A protein surface that mixes hydrocarbon with charge poses a double problem for a binder. Burying nonpolar side chains is favorable, but each polar group buried with them loses its water and needs a new partner. Such a surface, formed by helix and strand, was presented by a bacterial YcfA-like protein, here the target of a nanobody. All structures and effects below were computed, with each verdict resting on a predicted interface and none on an assay.

The target sequence was: MWYYNFVTKRQKRLEKVRNNPKNVRFEELDQLLLEFGFKRRQPRSGSSHFIYIRGQLRLTIPMNRPHLREVYVKSVVKLLDEIENE

The starting nanobody was: QVQLVESGGGLVRPGGSLRLSCAASGSVSDIDYMGWYRQAPGKQRELVARIWTGGLIVYADSVKGRFTISRDNAKNAVYLQMNSLKPEDTAVYYCNAGLKKEPRVQYWGQGTQVTVSS

Backbone model:
Amino acid sequence: MWYYNFVTKRQKRLEKVRNNPKNVRFEELDQLLLEFGFKRRQPRSGSSHFIYIRGQLRLTIPMNRPHLREVYVKSVVKLLDEIENE
Amino acid sequence: QVQLVESGGGLVRPGGSLRLSCAASGSVSDIDYMGWYRQAPGKQRELVARIWTGGLIVYADSVKGRFTISRDNAKNAVYLQMNSLKPEDTAVYYCNAGLKKEPRVQYWGQGTQVTVSS
């Protein structure tokens, strides 16, 4: 039950982001990355970038307000699709 | 069709630097990302760095803080600045690219040898 509900919640979030990439807040993408097993690291040099690590992968996401840039969101979705097909 | 040509490999001592270049030609407007993989003898090919046209970047954790990938959209080129090189970075480095409309289709260069030896 827990595993099934987690996978369903993650998939719903991924589809929401995929279908509306122009209106994705940082917090929403952050939660999606965490659900895919990334761990967020604090920026070291006062940068507005956040670092996510999953296994051997290191991903850097620039913070933007009020919404992340659409092109970044679309690229993250493609990366997550690759991970899902592993 | 996309063609990729790497350059910049060579022999360097530990602690040294190299800059790899990859130029794309052909259907370059279809490219969604470009990146670098490497393969050492007896090992599987591994991702080193990738940059999407939107600016998203991924690195292998093993190269964090030492390698920097960048893209020149006007020249349809991608670069890998490799600093603080270690013997374990010794490998053939391959440029690769993926397409916007066919995300499972990837293109590969011929590879360029990087050797880090004391």

Residues were numbered sequentially along each chain, without an antibody numbering scheme. Each step was made on the template, meaning the best design up to that point.

The first step made R50H in CDR2. The starting nanobody had no reliable placement on the target, so its Arg50 had no assignable partner. In the computational screen, the mutation was predicted to weaken binding. The shorter, mostly neutral histidine left the placement uncertain, and no contact explained the decline.

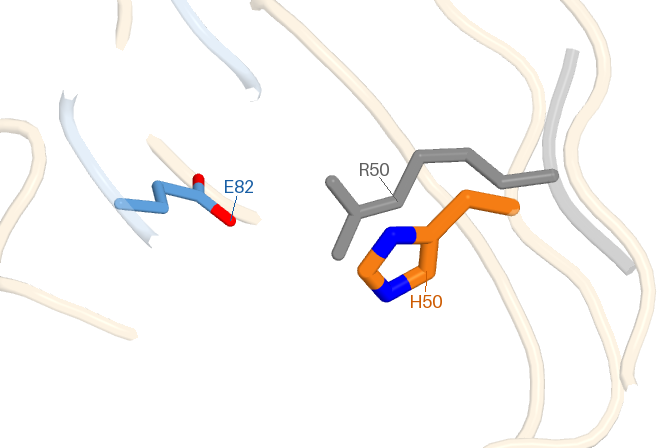
R50H is shown near target Glu82, with the old side chain gray, the new one orange and target residues blue, as in all close-ups. Only one of the repeated predictions is pictured each time, with dashes for its possible hydrogen bonds; the discussion ignores those that don't recur across predictions.

R50Y put an aromatic ring at the same unplaced position. The result was a looser predicted binder than the template, again without a dependable pose. Both replacements had given up a full positive charge, although no contacts were available to show whether that mattered.

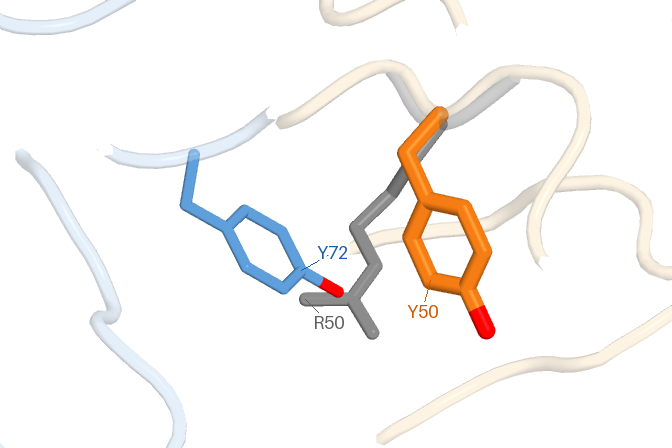
R50Y is shown near target Tyr72, with the old binder laid onto the new pose.

The next step combined L56G, V58F and Y59L in CDR2 with L99I in CDR3, all at positions without established contacts. The computed verdict was detrimental. The complex remained undefined, and the loss could not be assigned to any one mutation.

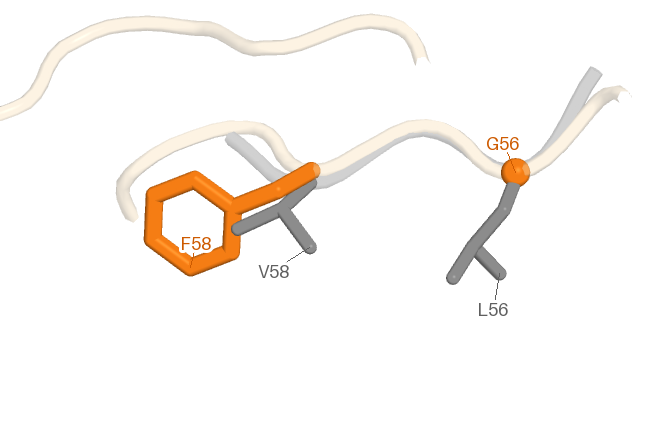
L56G and V58F are shown with the old binder laid onto the new pose and no target residue close enough to draw.

G54S added a hydroxymethyl side chain to CDR2, where glycine had no known partner. In this variant, predicted binding was far stronger than in the template, and a credible pose emerged. Ser54 packed against target Val71 and hydrogen-bonded to target Ser75. A small polar group probably suited this spot because it could lie close to the helix and still find a partner. The variant became the template.

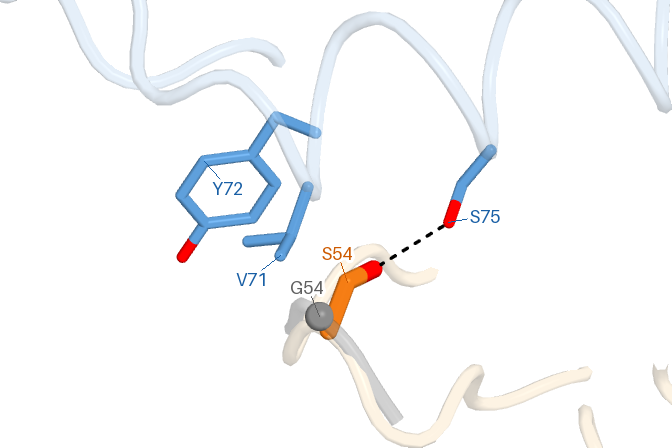
G54S is shown with target Val71, Tyr72 and Ser75.

W52F, G55K, Y59D and K100L were then made together. Binder Trp52 had rested on target Ser75 and Leu79, while Gly55 grazed target Tyr72. Binder Tyr59 had shared a backbone hydrogen bond with target Arg58, and Lys100 had brushed target Lys78. The screen predicted essentially unchanged binding.

Phe52 retained only Ser75, Lys55 found no steady partner, and Leu100 still brushed Lys78. Asp59 kept the backbone bond and added packing and a salt bridge with Arg58. Elsewhere, binder Tyr33 and Leu99 gained contact with Lys78, binder Val58 left target Leu59, and binder Lys64 no longer lay near the like charge of Arg58. Gains and losses may have cancelled, and the template was kept.

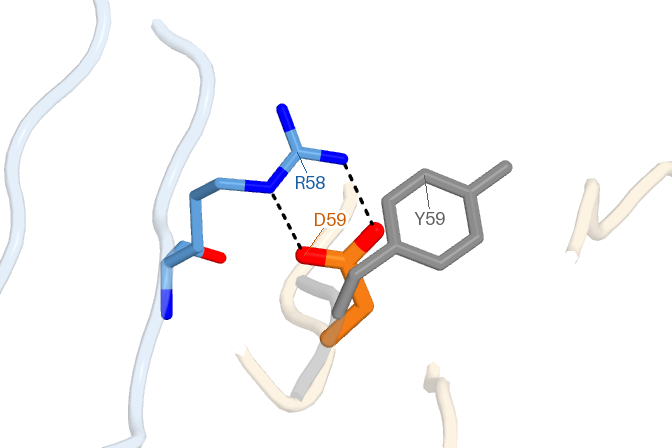
Y59D is shown with target Arg58.

L56R placed a charge where leucine had packed among target Leu59, Tyr72, Ser75 and Val76. The variant was modelled as about as tight a binder as the template, but its pose was different and Arg56 made no lasting contact. The tie therefore offered no evidence that this largely nonpolar patch could accept a charge. Leucine was retained.

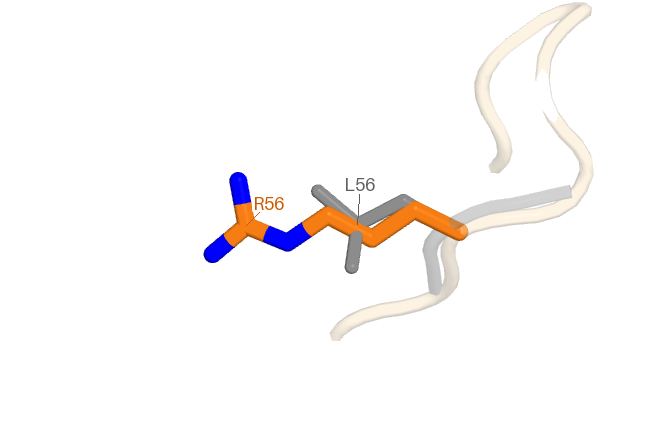
L56R is shown with the old binder laid onto the new pose and no target residue within drawing distance.

V58R replaced a binder valine that lay against Leu57 and Leu59 of the target strand. The prediction was strongly unfavorable, and no reliable pose survived. A long, charged side chain was probably a poor match for two leucines, particularly with target Arg58 nearby.

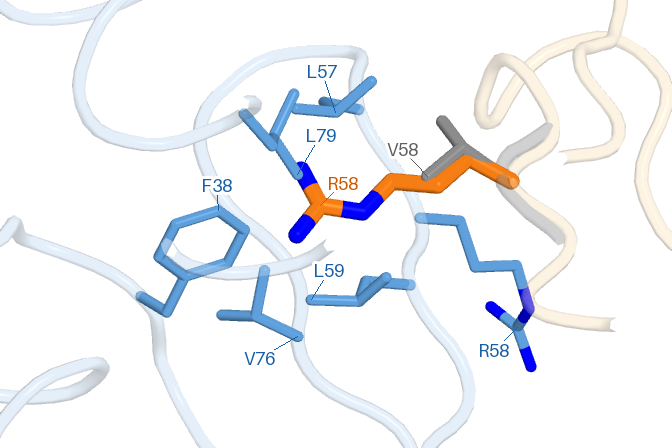
V58R, laid onto the earlier pose, is shown with target Phe38, Leu57, Arg58, Leu59, Val76 and Leu79.

G55L enlarged a residue that had only skimmed target Tyr72. Modelled binding was far weaker than in the template, and the placement became uncertain. Because lysine had been tolerated here alongside other mutations, glycine was not strictly required. Branched bulk may have fitted this loop poorly, but the contacts did not settle the cause.

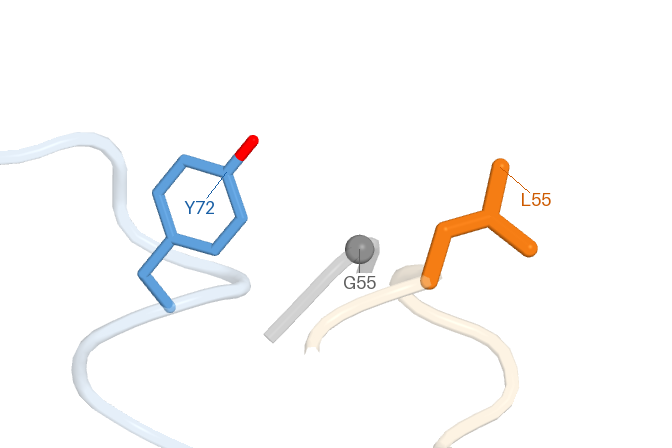
G55L is shown with target Tyr72.

W52S removed the indole that covered target Ser75 and Leu79. The screen predicted a large loss of binding, and the complex was no longer well defined. Together with the earlier tolerance of phenylalanine, this suggested that the helix needed a broad side chain lying across it.

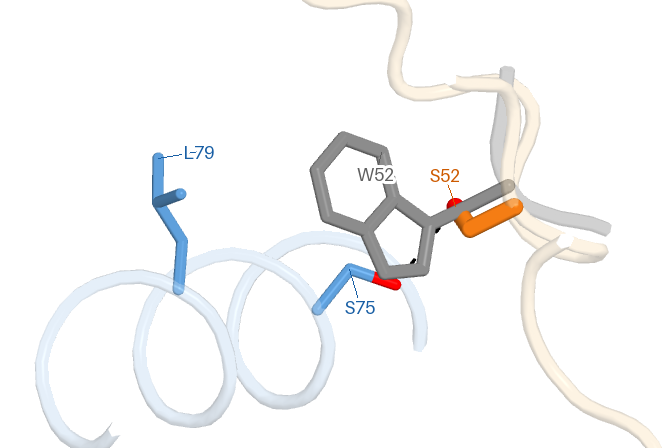
W52S is shown with target Ser75 and Leu79.

R50G deleted a side chain that, in the present template, formed a salt bridge with target Glu82. The product was a much looser predicted binder with no trustworthy pose. The ion pair probably helped to fix the nanobody on the helix, a reading consistent with the declines seen for histidine and tyrosine.

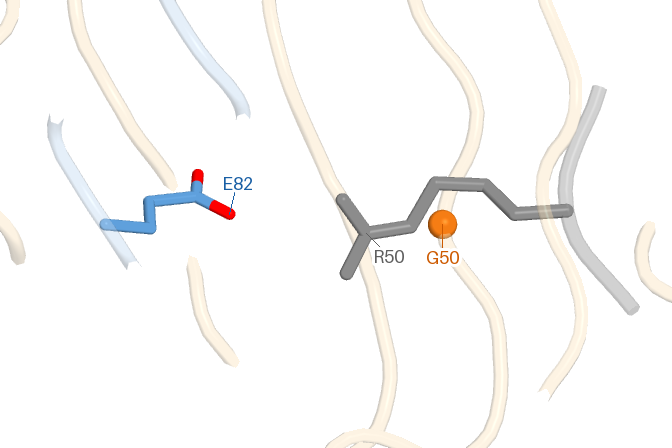
R50G is shown with target Glu82.

L56F exchanged the leucine lying among target Leu59, Tyr72, Ser75 and Val76 for an aromatic residue. The computed effect was highly beneficial. Phe56 preserved those contacts and also reached target Leu79. The larger, flat side chain probably filled the space between strand and helix more completely without burying a polar group. This variant became the template.

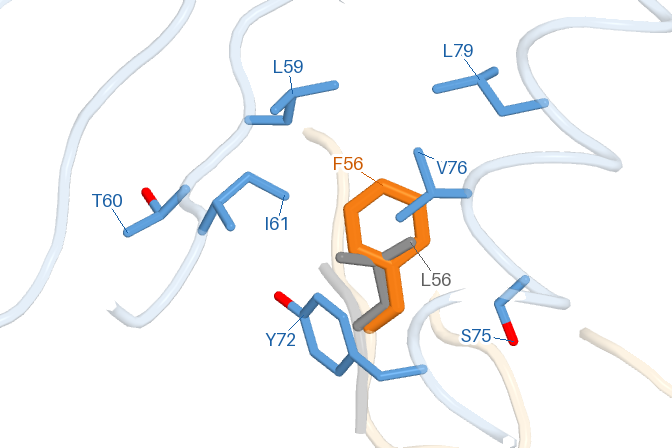
L56F is shown with target Leu59, Ile61, Tyr72, Ser75, Val76 and Leu79 among the surrounding residues.

Q106R altered a CDR3 glutamine that had no persistent contact. Predicted binding was about as strong as in the template, although Arg106 formed a salt bridge with target Glu82. The cost of shedding water may have offset the attraction to a carboxylate already paired with binder Arg50. The mutation was not adopted at this step.

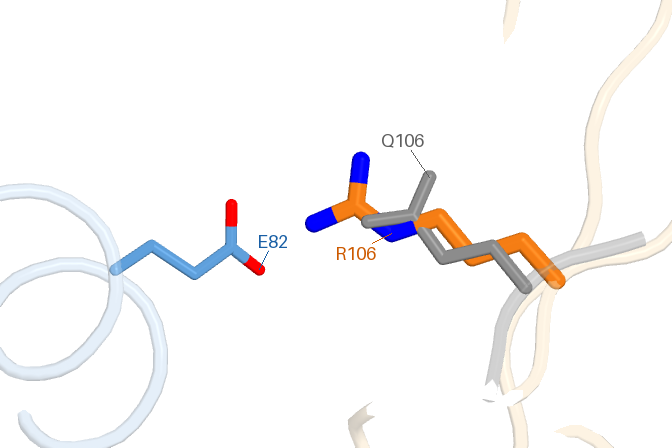
Q106R is shown with target Glu82.

I57L moved the branch point of a binder residue that only grazed target Leu59 and Thr60. The screen predicted no appreciable change. Leu57 also brushed target Arg58, while packing was lost between binder Val58 and target Leu59, and between binder Asp61 and target Gln56. So marginal a position apparently accepted either isomer, and the template stood.

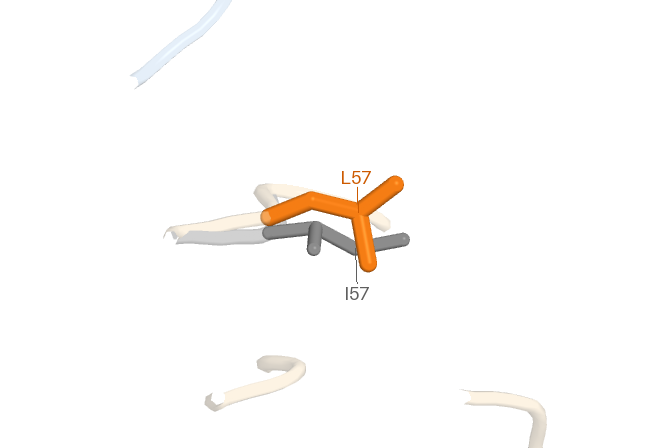
I57L is shown with no target residue near enough to draw.

D32L in CDR1 was combined with F56S, Y59M and K100M. Binder Asp32 had formed a salt bridge with target Lys78, and Phe56 had filled the nonpolar patch. Tyr59 and Lys100 had made backbone hydrogen bonds with target Arg58 and Lys78, respectively. The variant was a far looser predicted binder and had no settled pose. Losing the ring and losing the ion pair were both plausible causes, but they could not be separated.

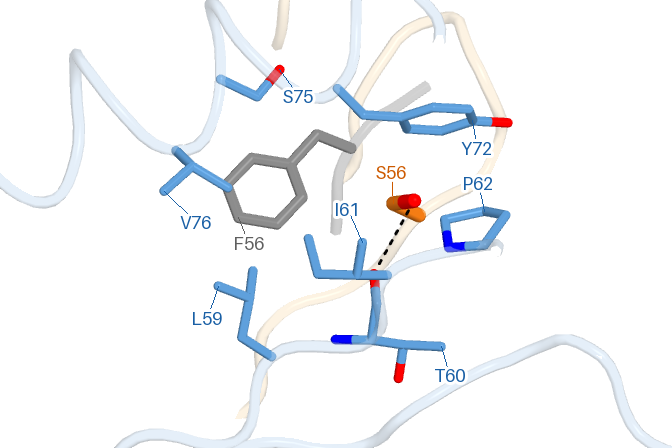
F56S is shown with target Leu59, Ile61, Tyr72, Ser75 and Val76 among its neighbors.

S54D, I57V, V58I and K100T were tested together. Binder Ser54 had contacted target Val71 and Ser75 and by now also made a backbone hydrogen bond with target Arg69. Ile57 had lightly touched the strand, Val58 had packed on target Leu59, and Lys100 had bonded to target Lys78. The computed verdict was severely detrimental, with no credible placement. A carboxylate pressed against Val71 may have been costly, though no variant isolated it.

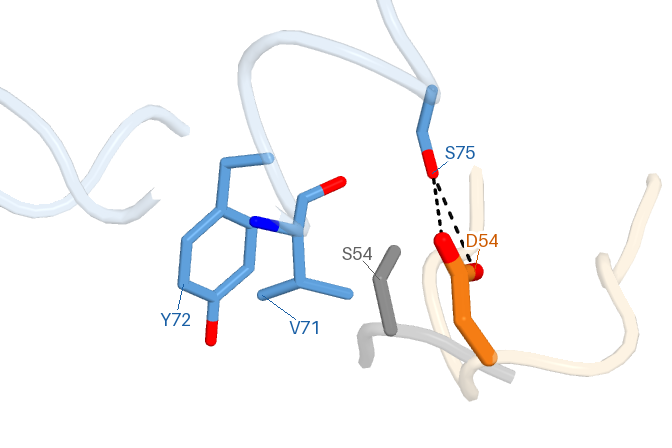
S54D is shown with target Val71, Tyr72 and Ser75.

Another step joined W52Y, T53V, I57L and Q106R. Binder Trp52 had covered target Ser75 and Leu79, Ile57 had skimmed the strand, and neither Thr53 nor Gln106 had a steady partner. Modelled binding was stronger than in the template, and all four mutations were carried forward.

Tyr52 packed on Ser75 alone, Val53 remained without a partner, and Leu57 lightly touched target Arg58, Leu59, Thr60 and Tyr72. Arg106 packed against target Glu82 and paired with its charge, while binder Phe56 gained contact with target Ile61. I57L and Q106R had each been neutral alone, so the gain may have come from the other mutations or from a collective adjustment of fit.

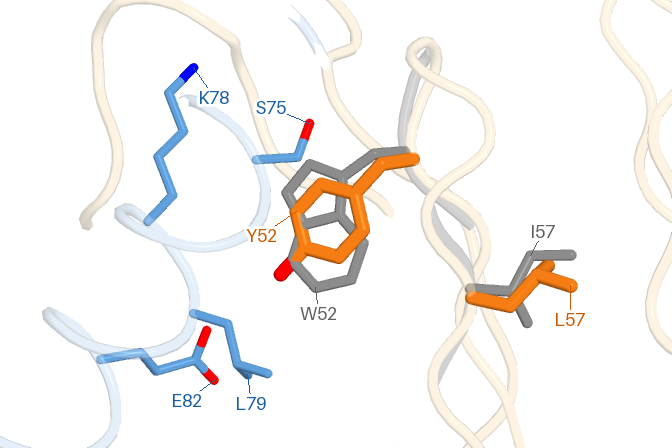
W52Y and I57L are shown with target Ser75, Lys78, Leu79 and Glu82.

S54D was then paired with F56M, L57F and R106L. Binder Ser54 had engaged target Arg69, Val71 and Ser75, and Phe56 had bridged strand and helix. Leu57 had made only glancing contacts, and Arg106 had paired with target Glu82. The screen predicted much weaker binding, and the pose became unreliable. Aspartate at position 54 had now appeared in two such variants, but the loss of the ring or the salt bridge could also have been responsible.

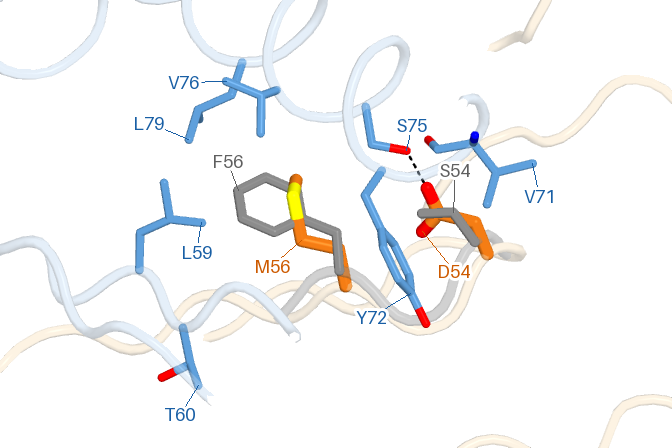
F56M and S54D are shown with target Leu59, Thr60, Val71, Tyr72, Ser75, Val76 and Leu79.

The best design overall carried W52Y, T53V, G54S, L56F, I57L and Q106R. It had a confidently modelled interface and far stronger predicted binding than the starting nanobody.

Its sequence was: QVQLVESGGGLVRPGGSLRLSCAASGSVSDIDYMGWYRQAPGKQRELVARIYVSGFLVYADSVKGRFTISRDNAKNAVYLQMNSLKPEDTAVYYCNAGLKKEPRVRYWGQGTQVTVSS

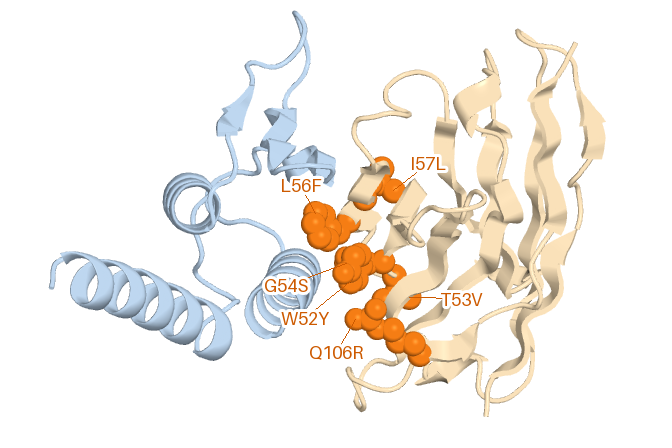
The final complex is shown with the target pale blue, the binder pale orange and side chains that differ from the start as orange spheres.

For this target, the predictions favored an interface built mainly on CDR2. Its clearest features were a serine at binder position 54, bonded to target Ser75, and a phenylalanine at 56, set among target Leu59, Ile61, Tyr72, Val76 and Leu79. They also favored an aromatic ring at binder position 52, a compact nonpolar residue at 58, and an arginine at 50 facing target Glu82.

Around this core, binder Asp32 paired with target Lys78, Asp61 with target Arg58, and Arg106 with target Glu82. Backbone hydrogen bonds tied binder Tyr59 and Asp61 to target Arg58 and Gln56, respectively. These peripheral contacts were not shown to be individually necessary, and an added salt bridge did not by itself improve predicted binding. The predictions argued against stripping the side chain from position 50 or the ring from 52, against leucine at 55 and arginine at 58, and, less certainly, against aspartate at 54 or a small polar residue at 56.